# Substitutions in a minibinder against a gene transfer agent family protein

The target is a gene transfer agent family protein.

Target sequence: MKLTDDRGENVTLDISRDELTVLAGGLLTALDLLSRADAAEDLRLHLEAEFHGRVGVSRASATALLTELVGIIQAGEESARA

Starting binder sequence: PSEEELFEMAVRRWKRNAEFLKRIVEKVKKGLGGRDGEELVEFFNGFIEFLESAIKRLQKARQ

Modelled complex:
């Protein structure tokens, strides 16, 4: 993984497809853990606060990011098969 | 498989994914020096710490 550009609010990383898959898998895991806590409101609120405090983004922002990463991975898999 | 077996399989998968993220952190430490690398390491460490904490809480909630 290589940082190729940092322009303040945005950064550019050069990462392998394996690294991208690991990052998406980690994000999916975090969201899966949060979704399993939805059945217990006290646990959910605690885990959402802990996620925000440790990771620095909201659950909603993390969900949007996962969707984007999955799209990038799928596009790359389709190109590699072509 | 029972609900307990499915949960235990999920815990193993979650822990495995956390270990994969730790490998990414080590690559960043080796390949990225300076403050840009330190910011990425802090971000990924916060994420890993969340995963490990949340797994423990969910396991305790089932006990």
């Amino acid at each position: 993984m290589k940082l190729t550009d940092d322009r303040g609010e945005n950064v550019t990383l050069d990462i392998s497809r394996d690294e991208l898959t690991v990052l998406a898998g980690g994000l999916l895991t975090a969201l899966d853990l949060l979704s399993r806590a939805d059945a217990a409101e006290d646990l959910r609120l605690h885990l959402e606060a802990e996620f925000h405090g440790r990771v620095g983004v909201s659950r909603a922002s993390a969900t949007a990011l996962l969707t984007e990463l999955v799209g990038i991975i799928q596009a790359g898999e389709e190109s590699a098969r072509a | 498989p029972s609900e307990e077996e499915l949960f235990e399989m999920a815990v193993r998968r979650w822990k495995r994914n956390a270990e994969f993220l730790k490998r990414i952190v080590e690559k960043v430490k080796k390949g990225l020096g300076g403050r840009d690398g330190e910011e990425l390491v802090e971000f990924f460490n916060g994420f890993i710490e969340f995963l490990e904490s949340a797994i423990k809480r969910l396991q305790k909630a089932r006990q």

Every structure and binding outcome here is computed, and none comes from measurement.

## Step 1: L51I

With L51I, in the binder's second helix, predicted affinity rises sharply. Leucine lies against target Thr29 and Ala30; isoleucine keeps both contacts and also reaches target Leu33. The two side chains are equal in size, so the gain probably comes from shape, with the earlier branch of isoleucine fitting this target helix better. The variant becomes the running best.

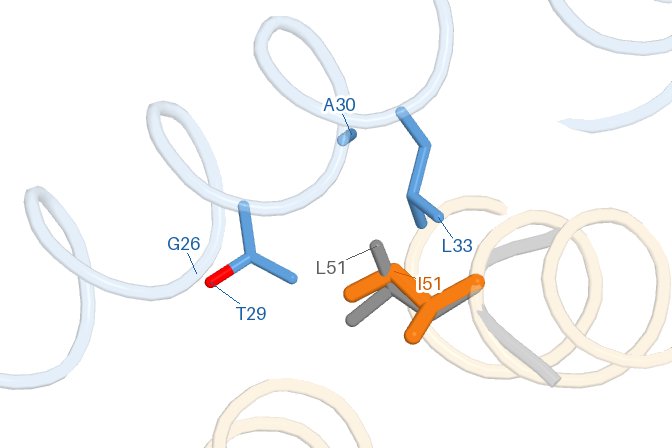
L51I beside target Gly26, Thr29, Ala30 and Leu33, with the old side chain gray, the new one orange and target residues blue. Here and below, any dashes link polar atoms that lie close in one sampled model; the text goes by what most predictions agree on, which may be fewer bonds.

## Step 2: E39D

The second-helix substitution E39D is predicted to be neutral. Neither glutamate nor the shorter aspartate makes a lasting contact with the target, and the charge stays the same. The running best keeps Glu39.

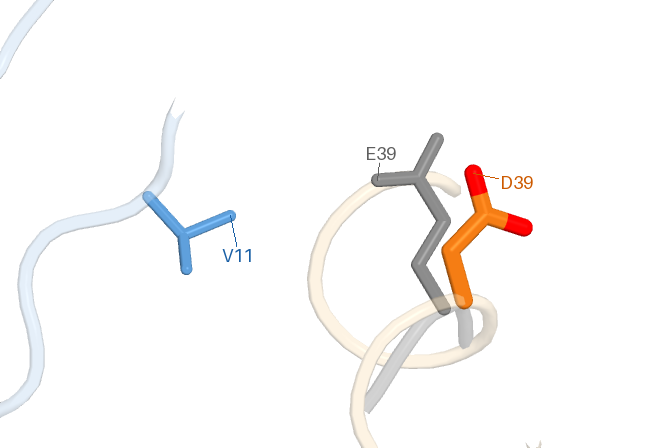
E39D shown with target Val11.

## Step 3: L21M and I51S

Computed binding goes down steeply when L21M, in the first helix, is combined with I51S. In the running best, binder Leu21 touches target Leu23 and Gly26, while binder Ile51 covers target Thr29, Ala30 and Leu33. The variant cannot be placed reliably on the target, so its contacts are unknown. A small, polar serine would plausibly leave that largely nonpolar patch uncovered, but the methionine may share the blame. Both substitutions are dropped.

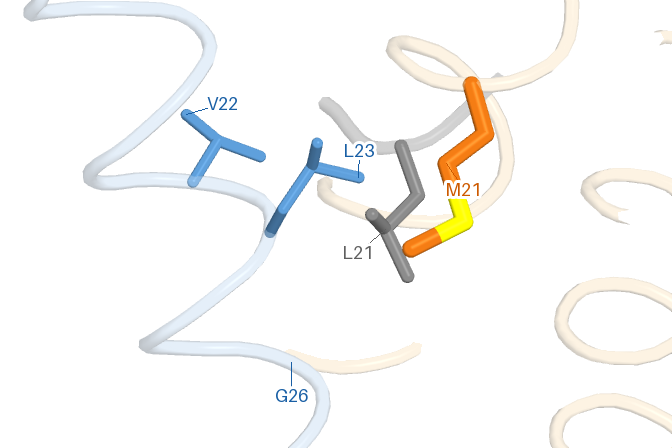
L21M shown with target Val22, Leu23 and Gly26.

## Step 4: E49Q

E49Q leaves predicted affinity about where it was. Binder Glu49, in the second helix, rests against target Arg54 and forms a salt bridge with it. Glutamine stays against the arginine and makes a hydrogen bond instead, which suggests that a neutral polar partner is enough here. The running best is unchanged.

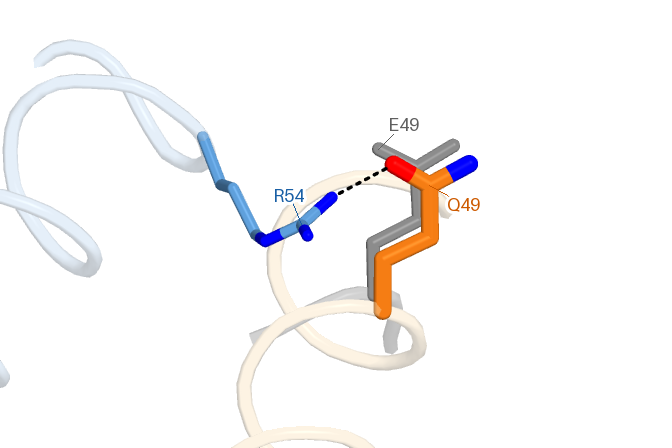
E49Q shown with target Arg54.

## Step 5: E39Y

Computed binding holds level with E39Y. The large aromatic ring finds no stable partner on the target, just as glutamate and aspartate find none. Binder position 39 appears to lie outside the working interface, and the tyrosine is not kept.

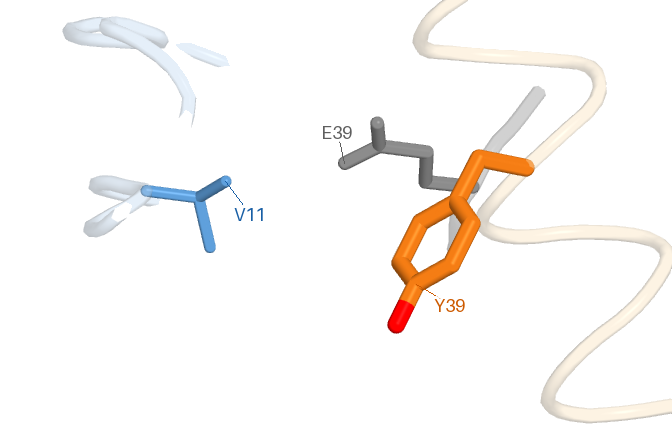
E39Y shown with target Val11.

## Step 6: L40Q and S53A

Together, L40Q and S53A are predicted to be strongly deleterious. Each removes an interaction from the second helix. Binder Leu40 sits against target Leu13, a strand residue, and the polar glutamine loses that contact. Binder Ser53 donates a hydrogen bond to target Glu50, whereas alanine has no hydroxyl and only grazes target Glu50 and Arg54. Either loss could account for the result, and neither substitution is carried forward.

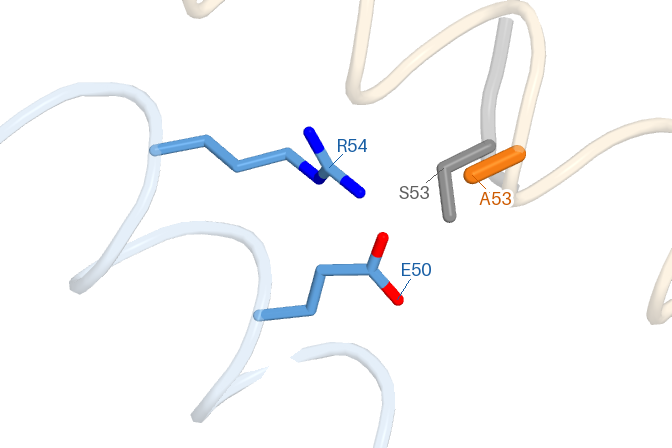
S53A shown with target Glu50 and Arg54.

## Step 7: I24L

Predicted affinity rises with I24L, in the first helix. Leucine retains the contacts of isoleucine with target Glu19, Val22 and Leu23 and adds target Met1. Nearby, binder Val28 now meets target Met1 and binder Leu32 meets target Lys2, although binder Leu21 loses its contacts. Leucine may let this end of the helix settle more comfortably against the target's N-terminus. I24L joins L51I in the running best.

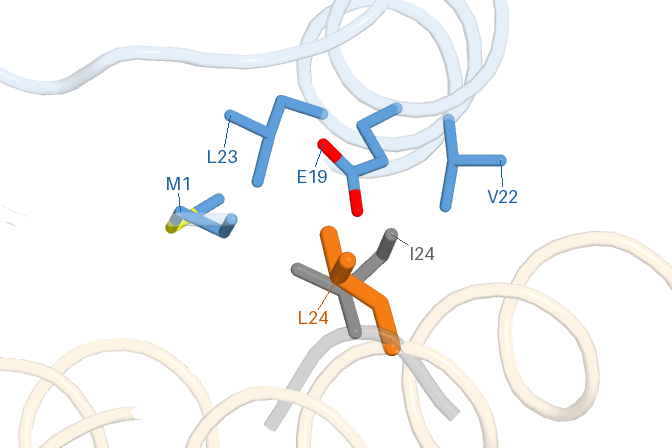
I24L shown with target Met1, Glu19, Val22 and Leu23.

## Step 8: L40I and R57L

Pairing L40I with R57L makes little difference to computed binding. Isoleucine preserves the hydrophobic contact with target Leu13. Binder Arg57, late in the second helix, lies along target His46 and Leu47, hydrogen-bonds to that histidine and forms a salt bridge with target Glu50; leucine only brushes the three. A new contact between binder Ala54 and target Leu47 may partly compensate. The running best stays as it is.

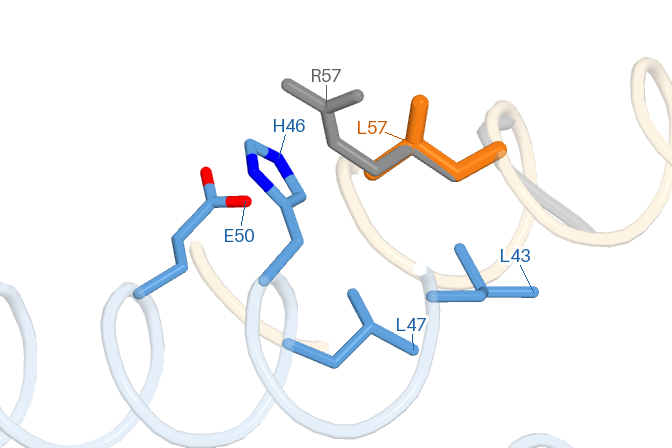
R57L shown with target Leu43, His46, Leu47 and Glu50.

## Step 9: N17V

With N17V, in the first helix, predicted affinity falls. Binder Asn17 forms a hydrogen bond with target Thr29. Valine still touches the threonine but offers its hydroxyl no partner, and nonpolar contact seems a poor replacement. The running best retains Asn17.

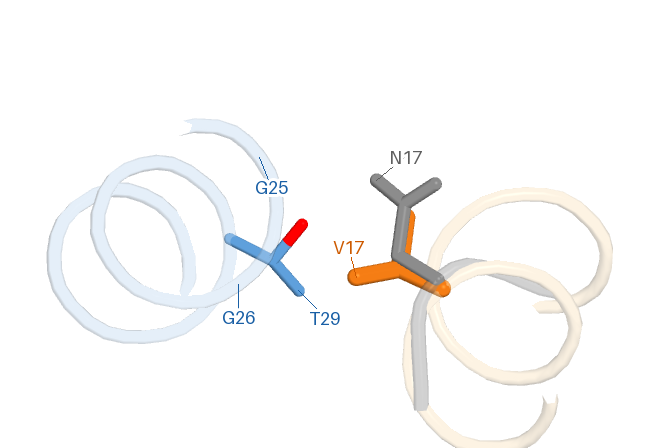
N17V shown with target Gly25, Gly26 and Thr29.

## Step 10: I51M and A54Y

The combination of I51M and A54Y sends computed binding far down. Binder Ile51 and Ala54 sit one helical turn apart, and both touch target Leu33. No dependable bound arrangement emerges for the variant. Tyrosine may be too bulky for the space alanine occupies, or flexible methionine may lose the fit of isoleucine; this step cannot separate the two. Both are discarded.

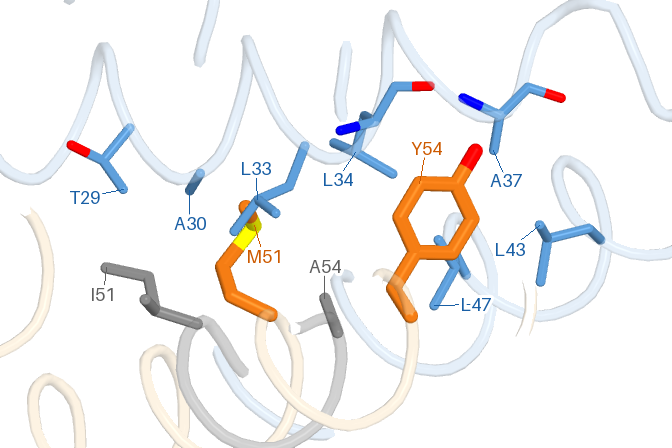
I51M and A54Y laid onto the earlier design's pose, with target Thr29, Ala30, Leu33, Leu34, Ala37, Leu43 and Leu47.

## Step 11: R57L

On its own, R57L is predicted to be neutral. The arginine's hydrogen bond to target His46 and salt bridge to target Glu50 disappear, and here leucine settles against target Leu43, His46 and Leu47. Step 8 has the same outcome with looser leucine contacts, so the simplest inference is that the arginine's polar bonds add little net benefit. Arg57 remains in the running best.

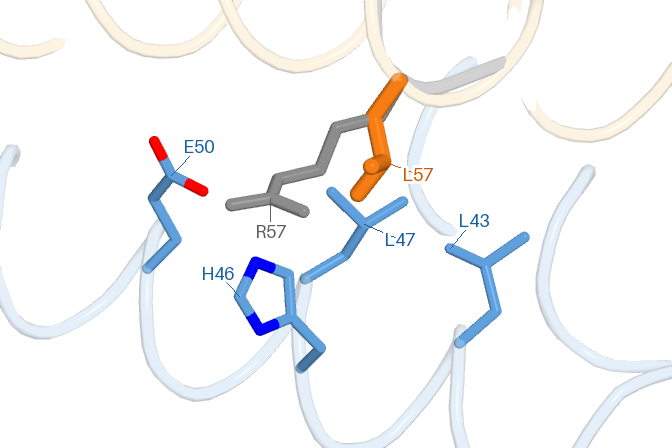
R57L shown with target Leu43, His46, Leu47 and Glu50.

## Step 12: L40I

Predicted affinity is essentially unchanged by L40I alone. Both isomers touch target Leu13, so binder position 40 seems indifferent to their branching. Binder Leu24 loses contact with target Met1 at no evident cost, which cautions against crediting step 7 to that contact alone. The running best keeps Leu40.

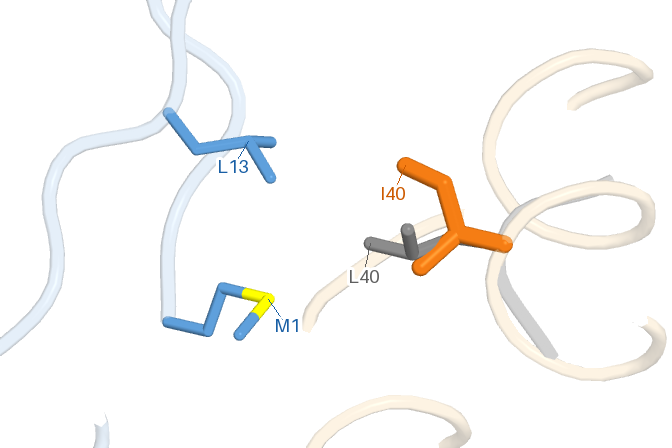
L40I shown with target Met1 and Leu13.

## Step 13: F43D and A54L

When F43D and A54L are made together in the second helix, predicted affinity falls sharply. In the running best, binder Phe43 rests on target Val55 and binder Ala54 on target Leu33. The variant's placement is too uncertain to assign contacts. Aspartate would put a charge beside a nonpolar side chain, while leucine might crowd the interface. Crowding would also fit step 10, but neither step isolates binder position 54. The pair is dropped.

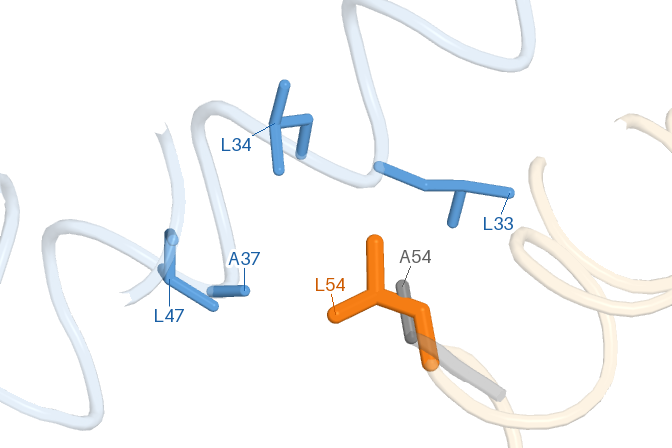
A54L shown with target Leu33, Leu34, Ala37 and Leu47.

## Step 14: R13E and F20K

Computed binding stays about the same with R13E and F20K, both in the first helix. Binder Arg13 forms a salt bridge with target Asp32 but also lies near the positive target Arg36. Glutamate engages neither, so an attraction and a repulsion may be lost together. At binder position 20, lysine maintains the phenylalanine's contact with target Val22, presumably through its hydrocarbon stem. Neither substitution is adopted.

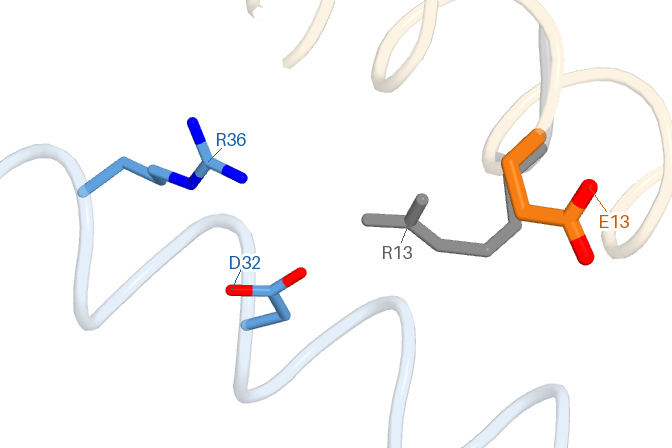
R13E shown with target Asp32 and Arg36.

## Step 15: N17V and L24V

N17V combined with L24V is predicted to be highly deleterious. Binder Val17 lacks the hydrogen bond to target Thr29 and only skims the surface. Binder Val24 keeps target Val22 but no longer reaches target Met1, Glu19 or Leu23. The decline is larger than with N17V alone, suggesting that valine is too short for position 24, at least in this pairing. The running best is unchanged.

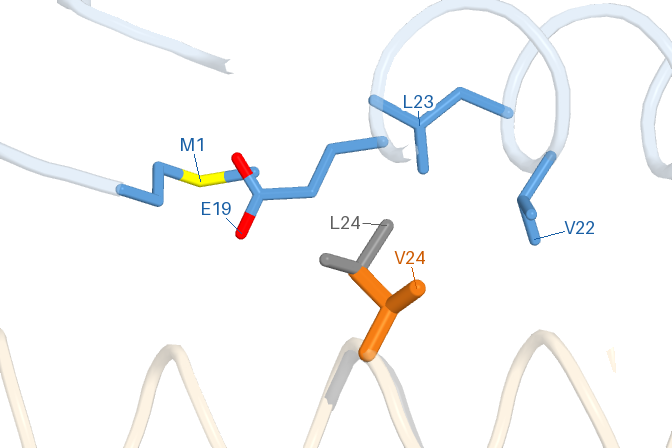
L24V shown with target Met1, Glu19, Val22 and Leu23.

## Step 16: G31D and D36V

With G31D and D36V, which flank the loop between the binder's helices, computed binding goes up greatly. Binder Gly31 has no lasting target contact, whereas aspartate hydrogen-bonds to the backbone of target Met1, despite lying near the negative target Glu19. Binder Asp36 sits close to the like charge of target Asp6; valine removes that pairing and rests against target Leu3. Binder Leu32 also gains contact with target Met1.

The hydrogen bond, the added nonpolar contact and the relief of repulsion may all contribute, and neither substitution can be credited alone. Both enter the running best.

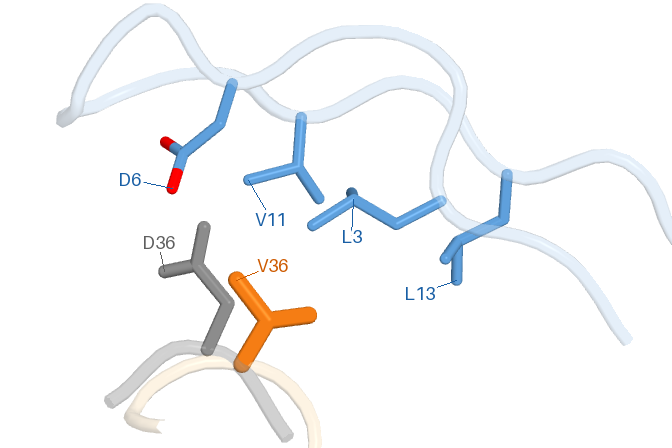
D36V shown with target Leu3, Asp6, Val11 and Leu13.

## Step 17: F7Y and L58T

Predicted affinity falls when F7Y accompanies L58T. Binder Phe7, early in the first helix, only grazes target Arg36, and tyrosine makes no stable contact. Binder Leu58, near the end of the second helix, lies against target Leu33 and Arg36, whereas the smaller, polar threonine scarcely reaches target Leu33 and Leu47. Binder Ile51 also loses target Leu33. Poorer coverage of that leucine is a likely cause, although the substitutions are not tested separately. Neither is kept.

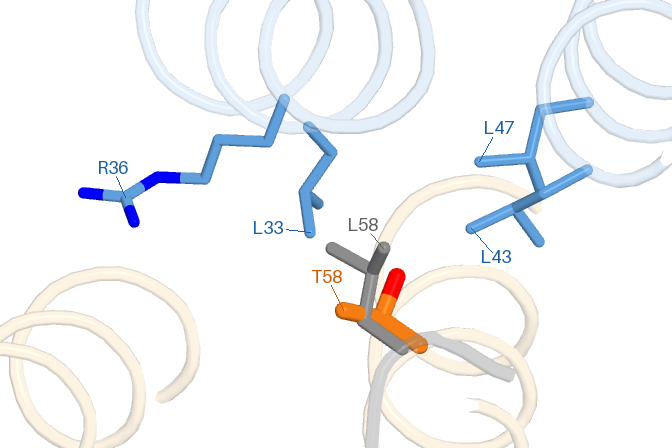
L58T shown with target Leu33, Arg36, Leu43 and Leu47.

## The final design and what the predictions favor

The best design overall is the variant from step 16. It carries I24L, G31D, D36V and L51I, and its predicted affinity is far above that of the start.

Final binder sequence: PSEEELFEMAVRRWKRNAEFLKRLVEKVKKDLGGRVGEELVEFFNGFIEFIESAIKRLQKARQ

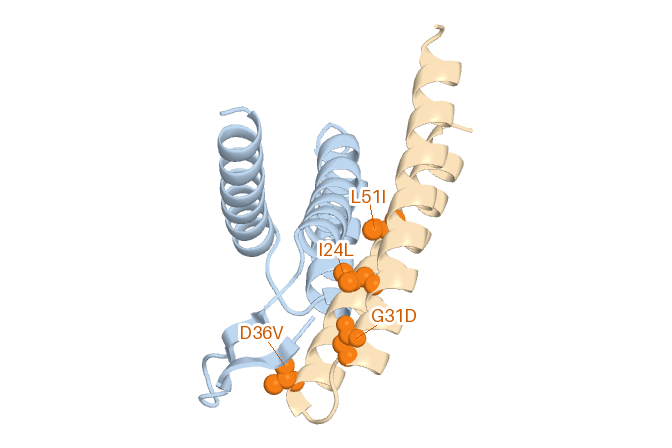
The whole final complex, with the target pale blue, the binder pale orange and the side chains that differ from the start as orange spheres.

The predictions favor a closely fitted hydrophobic face against the target's helices, especially around target Thr29, Ala30 and Leu33. Isoleucine is the best residue tried at binder position 51. Binder Trp14, Phe44, Phe47, Phe50 and Ile55 complete much of this face, though none is varied. Paired substitutions suggest keeping binder Phe43 and Leu58 large and nonpolar, and binder Ala54 small.

Near the target's N-terminus, the predictions favor leucine at binder position 24, leucine or isoleucine at 40, and Asp31 together with Val36. Among the binder's polar residues, Asn17 has the clearest support, as a hydrogen-bond partner for target Thr29; binder Ser53 may serve similarly for target Glu50. Binder positions 13, 20, 39, 49 and 57 tolerate the replacements tried, even when a salt bridge is lost.

The changes to avoid in the binder are removing the hydrogen bond at position 17 and, on the less direct evidence of paired substitutions, shortening 24, enlarging 54, or placing polar or charged side chains at 40, 43, 51 and 58.